Interviewer: What is the target, and where does the binder sit?

Designer: The target is eukaryotic ribosomal protein L24. The site is mostly loops, with some strand and helix, and is rich in lysine, arginine and histidine. The binder is a helical minibinder of 83 residues. All structures and outcomes here come from computation rather than experiment.

Interviewer: The target sequence is: MSAPLSKELREKHGVRSMPIRKDDEVSIVRGHHKGKDGKVTSVYRLKYVIHIERVTDEKANLQSVPVGIHPSKVVITKLKLDKDREAILERKGGKGKEAEKGKAAAE

The starting binder is: GDEELYRRVMRIIRRYIRRMLRLKREYRRRGLPETEEFYRRLSRIYERMLDRAEPLIERIRDERLRERAYIRNDRVWLWILEQ

Modelled complex:
Amino acid sequence: MSAPLSKELREKHGVRSMPIRKDDEVSIVRGHHKGKDGKVTSVYRLKYVIHIERVTDEKANLQSVPVGIHPSKVVITKLKLDKDREAILERKGGKGKEAEKGKAAAE
Amino acid sequence: GDEELYRRVMRIIRRYIRRMLRLKREYRRRGLPETEEFYRRLSRIYERMLDRAEPLIERIRDERLRERAYIRNDRVWLWILEQ
Repeated sequence: MSAPLSKELREKHGVRSMPIRKDDEVSIVRGHHKGKDGKVTSVYRLKYVIHIERVTDEKANLQSVPVGIHPSKVVITKLKLDKDREAILERKGGKGKEAEKGKAAAE
Repeated sequence: GDEELYRRVMRIIRRYIRRMLRLKREYRRRGLPETEEFYRRLSRIYERMLDRAEPLIERIRDERLRERAYIRNDRVWLWILEQ
């Protein structure tokens, strides 16, 4: 389950999309919540749903509940980085592939 | 006008809801598990609905009607999951 990266992140990493993780920051760019942004608090990968901090709906009993957002409605504006995410970015960005080919050719 | 655009949006939404429900019924009828492939197919139908409906919603000039169309469009995914 992936979402597109912002233009800035795409240019920085050479990657168009990444799997969404908890703690990534996203901006909602489609639908009636358009313009809101926040940190991803939950990811339900199988059913294509995420919850975003402070993006909630009010039930008839006045309780505030997280709104389920489909990933196609958001872009990632800030990636939570760790070694796994950095490895994914290098593999998808194509620069890592050239480095691997260069190593093999050094025989 | 706005009313015609709204009616077209609702027609698109209903058409794609029928397609998504048909996929769910097919899986139930055949006893197929709702795996990653099922949700991927369902998600693609939903995404096509968004692509077709949103340009028309954006052309609605009445802010109240436009917001209403957006809300209906947004709620489809979660509603389908509950069916």

Each round alters the parent sequence, meaning the best binder so far. What does the substitution I71V do?

Designer: I71, on binder helix 3, rests against target H32. Predicted binding is about the same, so the parent stays. Valine still reaches H32, suggesting that the extra methyl group adds little.

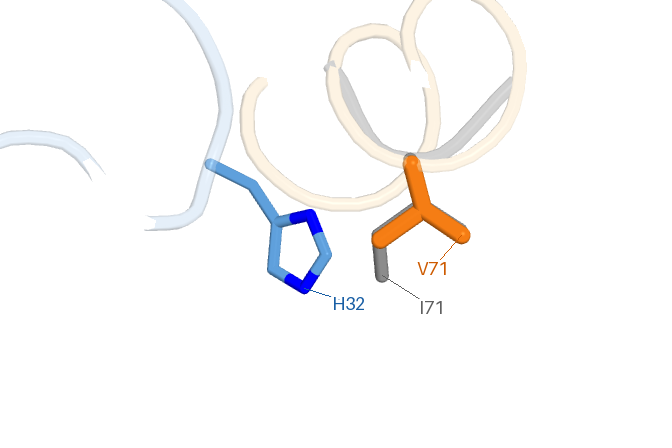
I71V beside target H32, with the old side chain gray, the new one orange and target residues blue. Throughout, dashed lines are the polar contacts of just the one model drawn; some don't hold up in repeat predictions, and the text doesn't count them.

Interviewer: What about R75K?

Designer: R75, also on helix 3, only grazes target D57. Predicted affinity holds level, and arginine stays. Lysine makes no lasting contact, but there was probably little to lose.

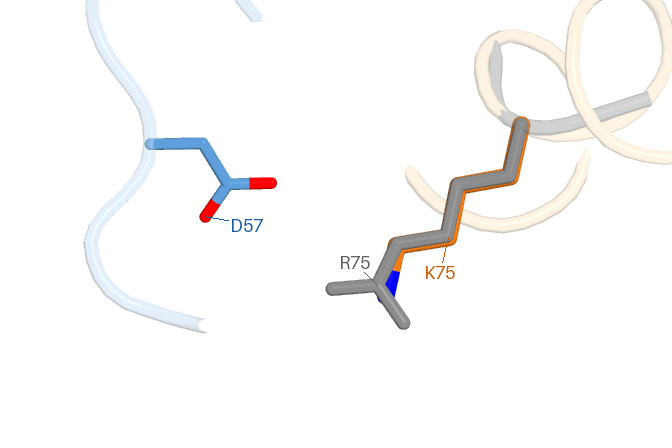
R75K with target D57.

Interviewer: And E67S+Y70A?

Designer: On helix 3, E67 has no stable target contact, while Y70 lies against target G31 and H32. The pair matches the parent in silico and is not adopted. Serine brushes H32, and alanine keeps H32 but loses G31, so the aromatic ring appears dispensable.

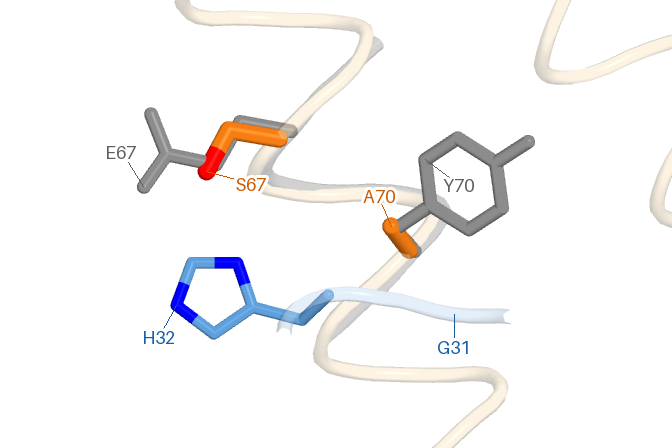
E67S+Y70A with target G31 and H32.

Interviewer: How does I71V+L81Q fare?

Designer: I71 touches target H32, and L81, near the end of helix 3, leans on target K47. This variant is a poorer predicted binder. Valine keeps its contact, as does glutamine, which adds a hydrogen bond to the K47 backbone. On helix 2, however, Y39, S43 and E47 lose their packing against target K47, Y48 and H70, respectively. Since I71V alone is neutral, L81Q is the likely cause.

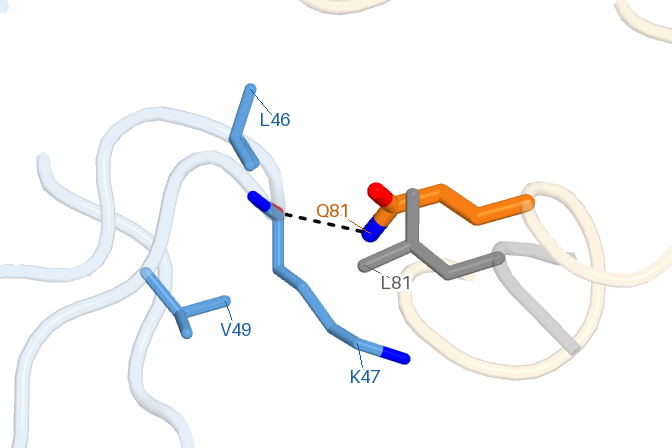
L81Q with target L46, K47 and V49.

Interviewer: What happens with L81F?

Designer: Again the leucine against target K47 is replaced, and predicted affinity falls. Phenylalanine hardly reaches K47, and the same helix 2 packing disappears, although binder Y39 gains a hydrogen bond to the backbone of target L46. Being hydrophobic is apparently not enough.

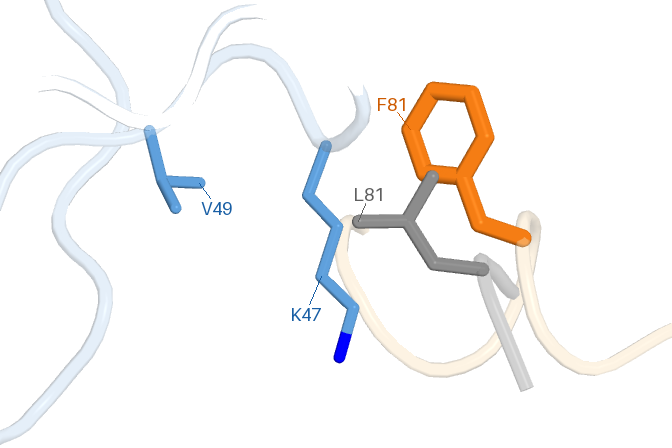
L81F with target K47 and V49.

Interviewer: And S43T+D74E?

Designer: S43, on helix 2, touches target Y48 and hydrogen-bonds to H70. D74, on helix 3, sits against target G31, hydrogen-bonds to the backbone and side chain of H32, and forms a salt bridge with K73. The pair underperforms in silico. Threonine only packs against H70, and glutamate retains just the salt bridge. Binder L78 gains packing while Y39 and E47 lose some. The missing hydrogen bonds probably matter, but neither substitution can be singled out.

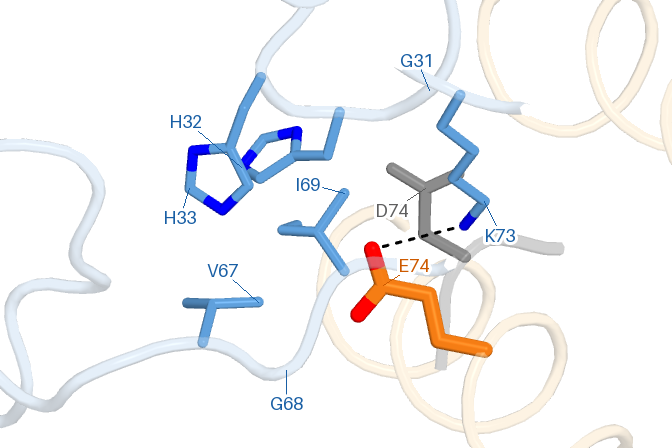
D74E with target G31, H32, H33 and K73 among its neighbours.

Interviewer: What does L81D do?

Designer: It swaps the leucine resting on target K47 for an acid, and is predicted to impair binding. Despite its opposite charge, aspartate scarcely meets K47, and the helix 2 contacts change as they do with phenylalanine. Leucine's nonpolar shape seems to count for more than charge here.

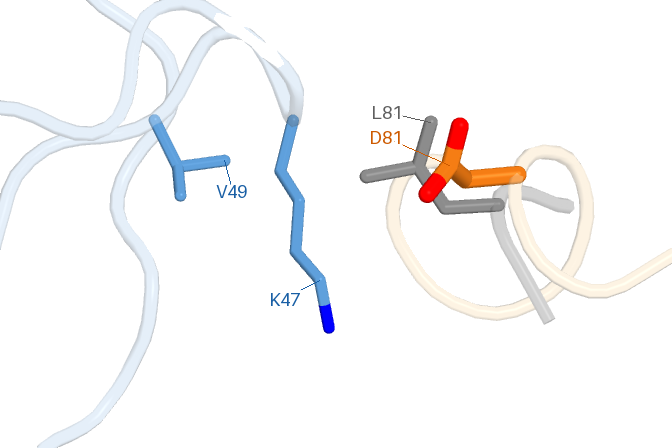
L81D with target K47 and V49.

Interviewer: What about R40E+Y46K?

Designer: Both are on helix 2. R40 skims target Y48, while Y46 packs against target H70 and K73 and hydrogen-bonds to the latter. Predicted affinity falls sharply. The binder cannot be placed reliably, so its new contacts are unknown. Trading a ring for a positive charge beside K73 is a plausible cause, though R40E may contribute.

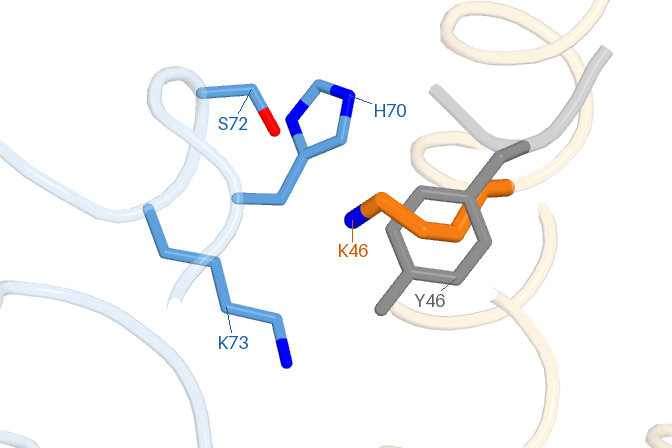
Y46K with target H70, S72 and K73.

Interviewer: How does E54D fare?

Designer: E54, on helix 2, lies against target R30 and forms a salt bridge with it. The variant outperforms the parent in silico and becomes the new parent sequence. Aspartate keeps the bridge without the packing, and the backbone of binder L50 gains a hydrogen bond to R30. The shorter acid may hold the arginine closer to the helix.

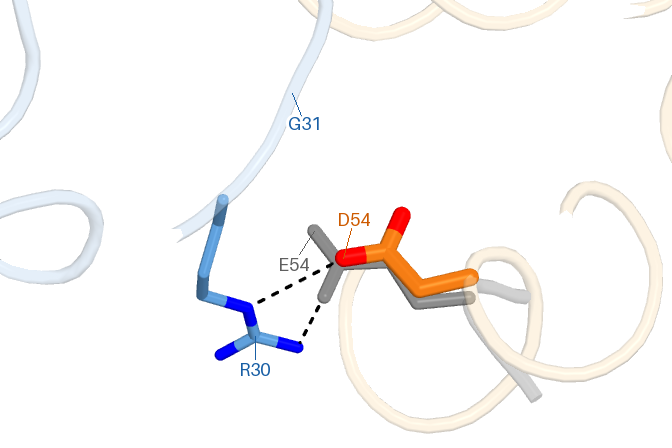
E54D with target R30 and G31.

Interviewer: And V9A+L50E?

Designer: V9, on helix 1, has no lasting target contact, while L50, on helix 2, touches target R30 and K73. Predicted affinity rises, and both substitutions are carried forward. Glutamate still packs against R30, forms salt bridges with R30 and K73, and hydrogen-bonds to target S72. Alanine stays out of the interface. An acid between basic residues is the likely explanation, although neither change is tested alone.

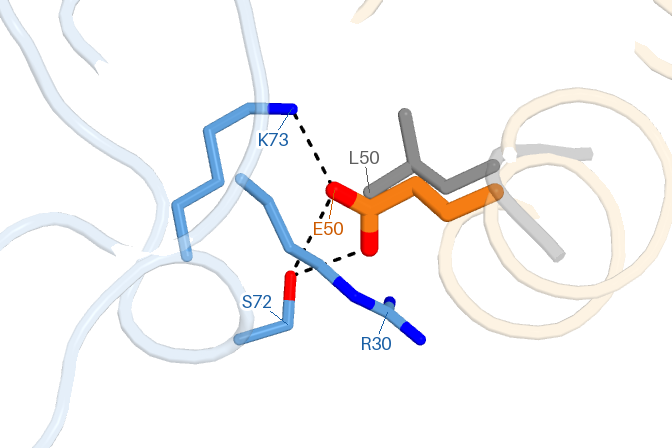
L50E with target R30, S72 and K73.

Interviewer: What happens with R61E?

Designer: R61 sits in a binder loop with no persistent target partner. Predicted binding is essentially unchanged, so the parent stays. Glutamate finds no partner either, suggesting that negative charge does not help just anywhere.

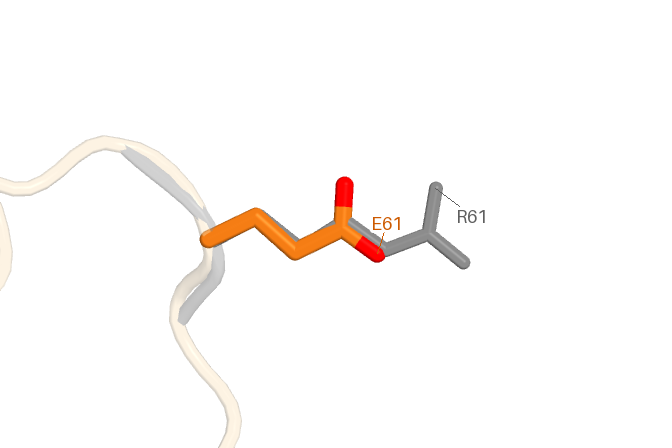
R61E, with no target residue near enough to draw.

Interviewer: What about N73E?

Designer: Binder N73, on helix 3, lightly touches target K73. The substitution is predicted to improve binding and joins the parent sequence. Glutamate also only grazes K73, so the contacts do not explain the gain. Longer-range attraction to the lysine is one possibility.

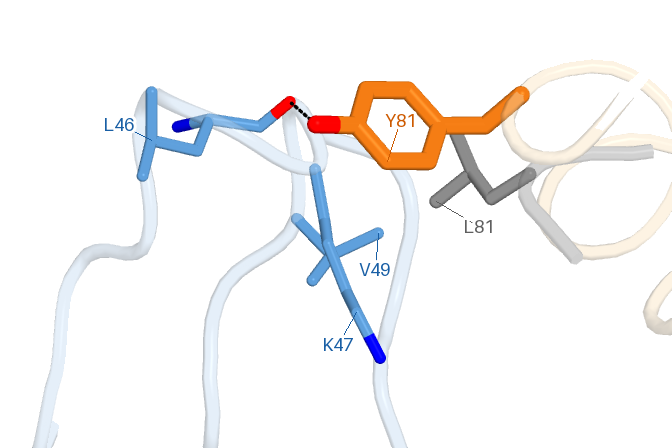
Binder N73E with target K73.

Interviewer: And D51G?

Designer: D51, on helix 2, forms a salt bridge with target R30. The variant ties with the parent in silico and is not kept. Glycine barely reaches R30, and binder E50 loses its own bridge to that arginine, but binder E73 gains one to target K73. That gain may offset the losses.

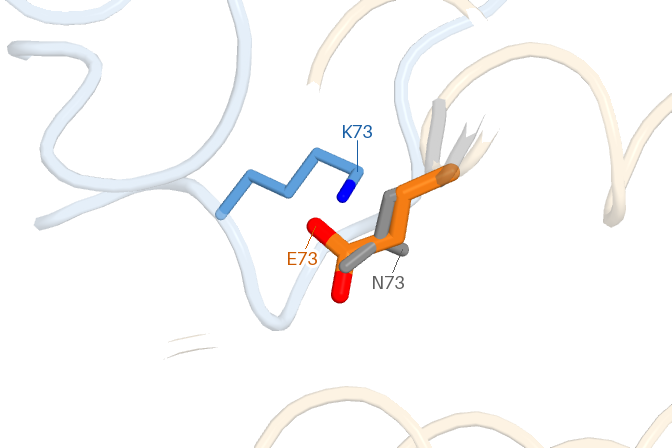
D51G with target R30.

Interviewer: What does Y70L do?

Designer: Binder Y70 rests on target G31 and H32. Predicted affinity hardly moves, and tyrosine stays. Leucine covers the same residues, which agrees with the earlier alanine variant in suggesting that no ring is needed.

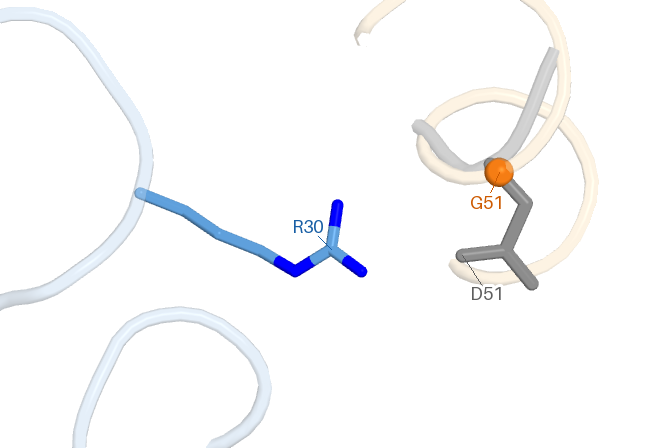
Y70L with target G31, H32 and K34.

Interviewer: Those last figures skip a round. Where does L81Y, which follows R61E, belong?

Designer: It is made on the parent sequence from before N73E, in which L81 leans on target K47. The result is a far poorer predicted binder. Tyrosine touches target L46 and K47 and hydrogen-bonds to the L46 backbone, but binder Y39 loses K47 and binder L78 loses target G68. Every replacement tried for this leucine disturbs packing elsewhere, so it probably helps seat the binder.

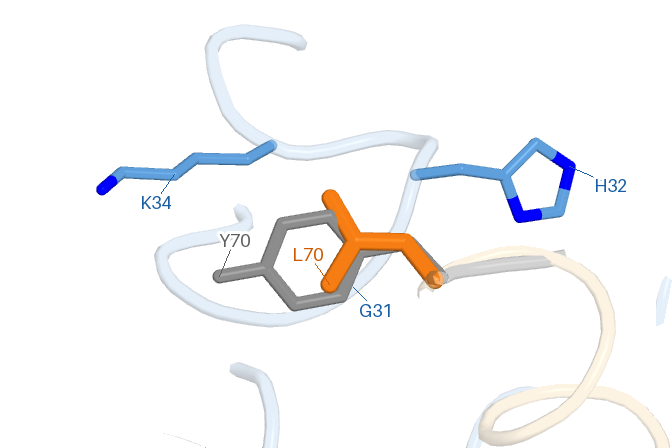
Y70L with target G31, H32 and K34.

Interviewer: How does R40F fare?

Designer: R40 has only a glancing contact with target Y48. The variant underperforms in silico. Phenylalanine finds no steady partner. Binder Y39 gains a hydrogen bond to the backbone of target L46 but loses K47, binder W77 loses its hydrogen bond to the Y48 backbone, and binder L78 leaves target G68. A change at the rim may shift how the whole binder sits.

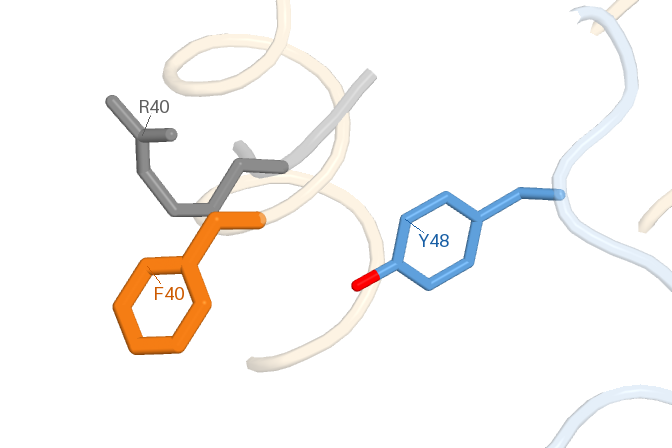
R40F with target Y48.

Interviewer: And E36W?

Designer: E36, on helix 2, brushes target L46. The substitution is predicted to impair binding. Tryptophan packs against target M1 and Y48, but binder Y39 loses target L46 and K47, and binder W77 loses its bond to the Y48 backbone. The bulky ring seems to make new contacts at the expense of more useful ones.

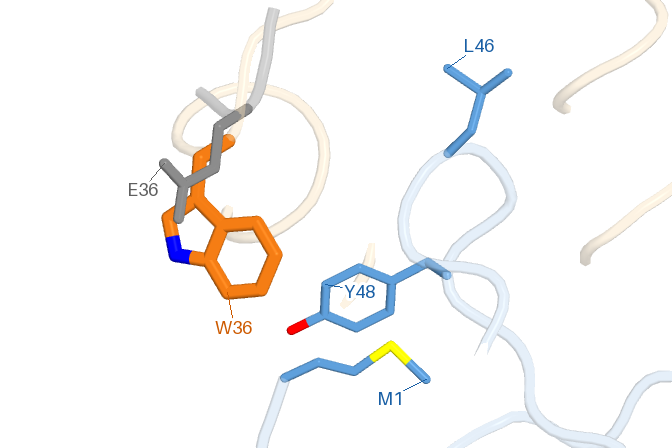
E36W with target M1, L46 and Y48.

Interviewer: What happens with D74N?

Designer: In this parent, D74 packs against target G31, H32 and K73, hydrogen-bonds to H32 and forms a salt bridge with K73. Predicted affinity falls steeply. Asparagine keeps only the packing against K73. It is nearly the same size as aspartate, while glutamate earlier keeps the charge yet loses H32, so both charge and length probably matter.

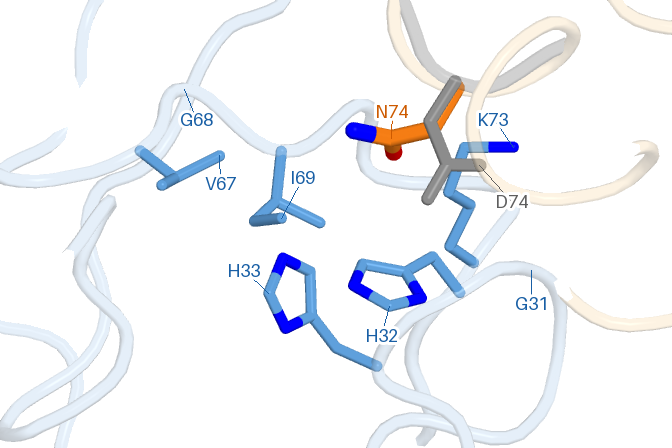
D74N with target G31, H32, H33 and K73 among its neighbours.

Interviewer: What about W77Q?

Designer: W77, on helix 3, lies against target Y48 and H70 and hydrogen-bonds to the backbone at K47 and Y48. The variant underperforms badly in silico. Glutamine merely skims those residues. Binder D74 and L78 lose packing against target K73 and G68, respectively, though binder E67 gains a hydrogen bond to target H32. A small, flexible amide apparently cannot replace the broad indole ring.

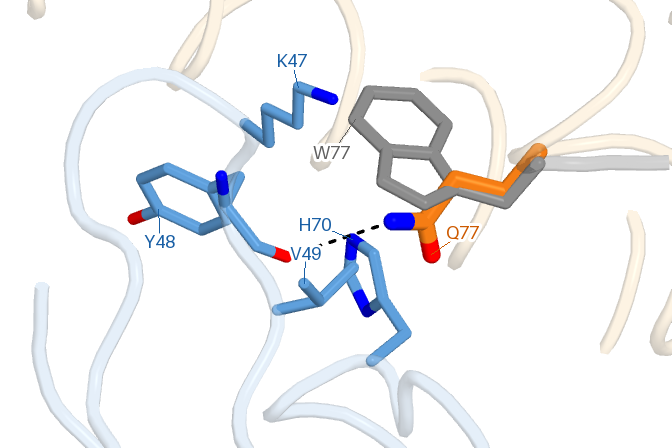
W77Q with target K47, Y48, V49 and H70.

Interviewer: Which design is best overall?

Designer: The one carrying V9A+L50E+E54D+N73E, a far better predicted binder than the start. Its interface is modelled with confidence and also shows a salt bridge from binder E58 to target K34. Its sequence is: GDEELYRRAMRIIRRYIRRMLRLKREYRRRGLPETEEFYRRLSRIYERMEDRADPLIERIRDERLRERAYIREDRVWLWILEQ

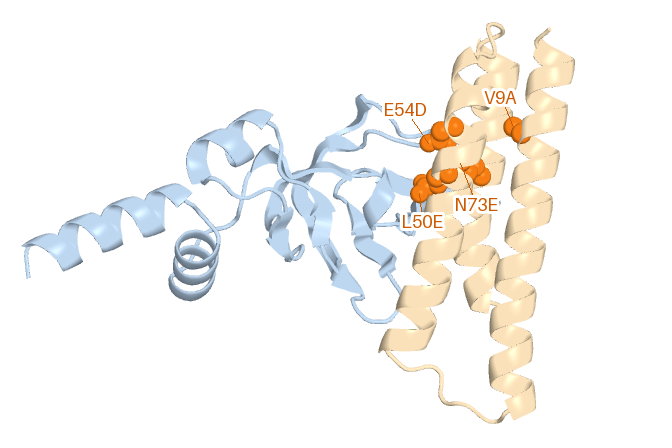
The final complex, with the target pale blue, the binder pale orange and side chains that differ from the start as orange spheres.

Interviewer: What does this target want from a binder?

Designer: The predictions favor acids placed near target R30 and K73: a short aspartate at binder positions 54 and 74, glutamate at 73, and probably glutamate at 50. They favor tryptophan at 77 against target Y48 and H70, and leucine at 81 against target K47. On helix 2, Y39 supplies packing, and Y46 and S43 look worth keeping for their hydrogen bonds, although both are altered only in paired substitutions. Binder positions 51, 61, 67, 70, 71 and 75 tolerate the changes tried.

The predictions disfavor neutralizing D74, shrinking W77, making position 81 polar or aromatic, and adding large rings at 36 or 40. Lengthening D74 or putting a positive charge at 46 also looks risky. Around target L46, K47 and Y48, they favor preserving the existing packing over adding new contacts.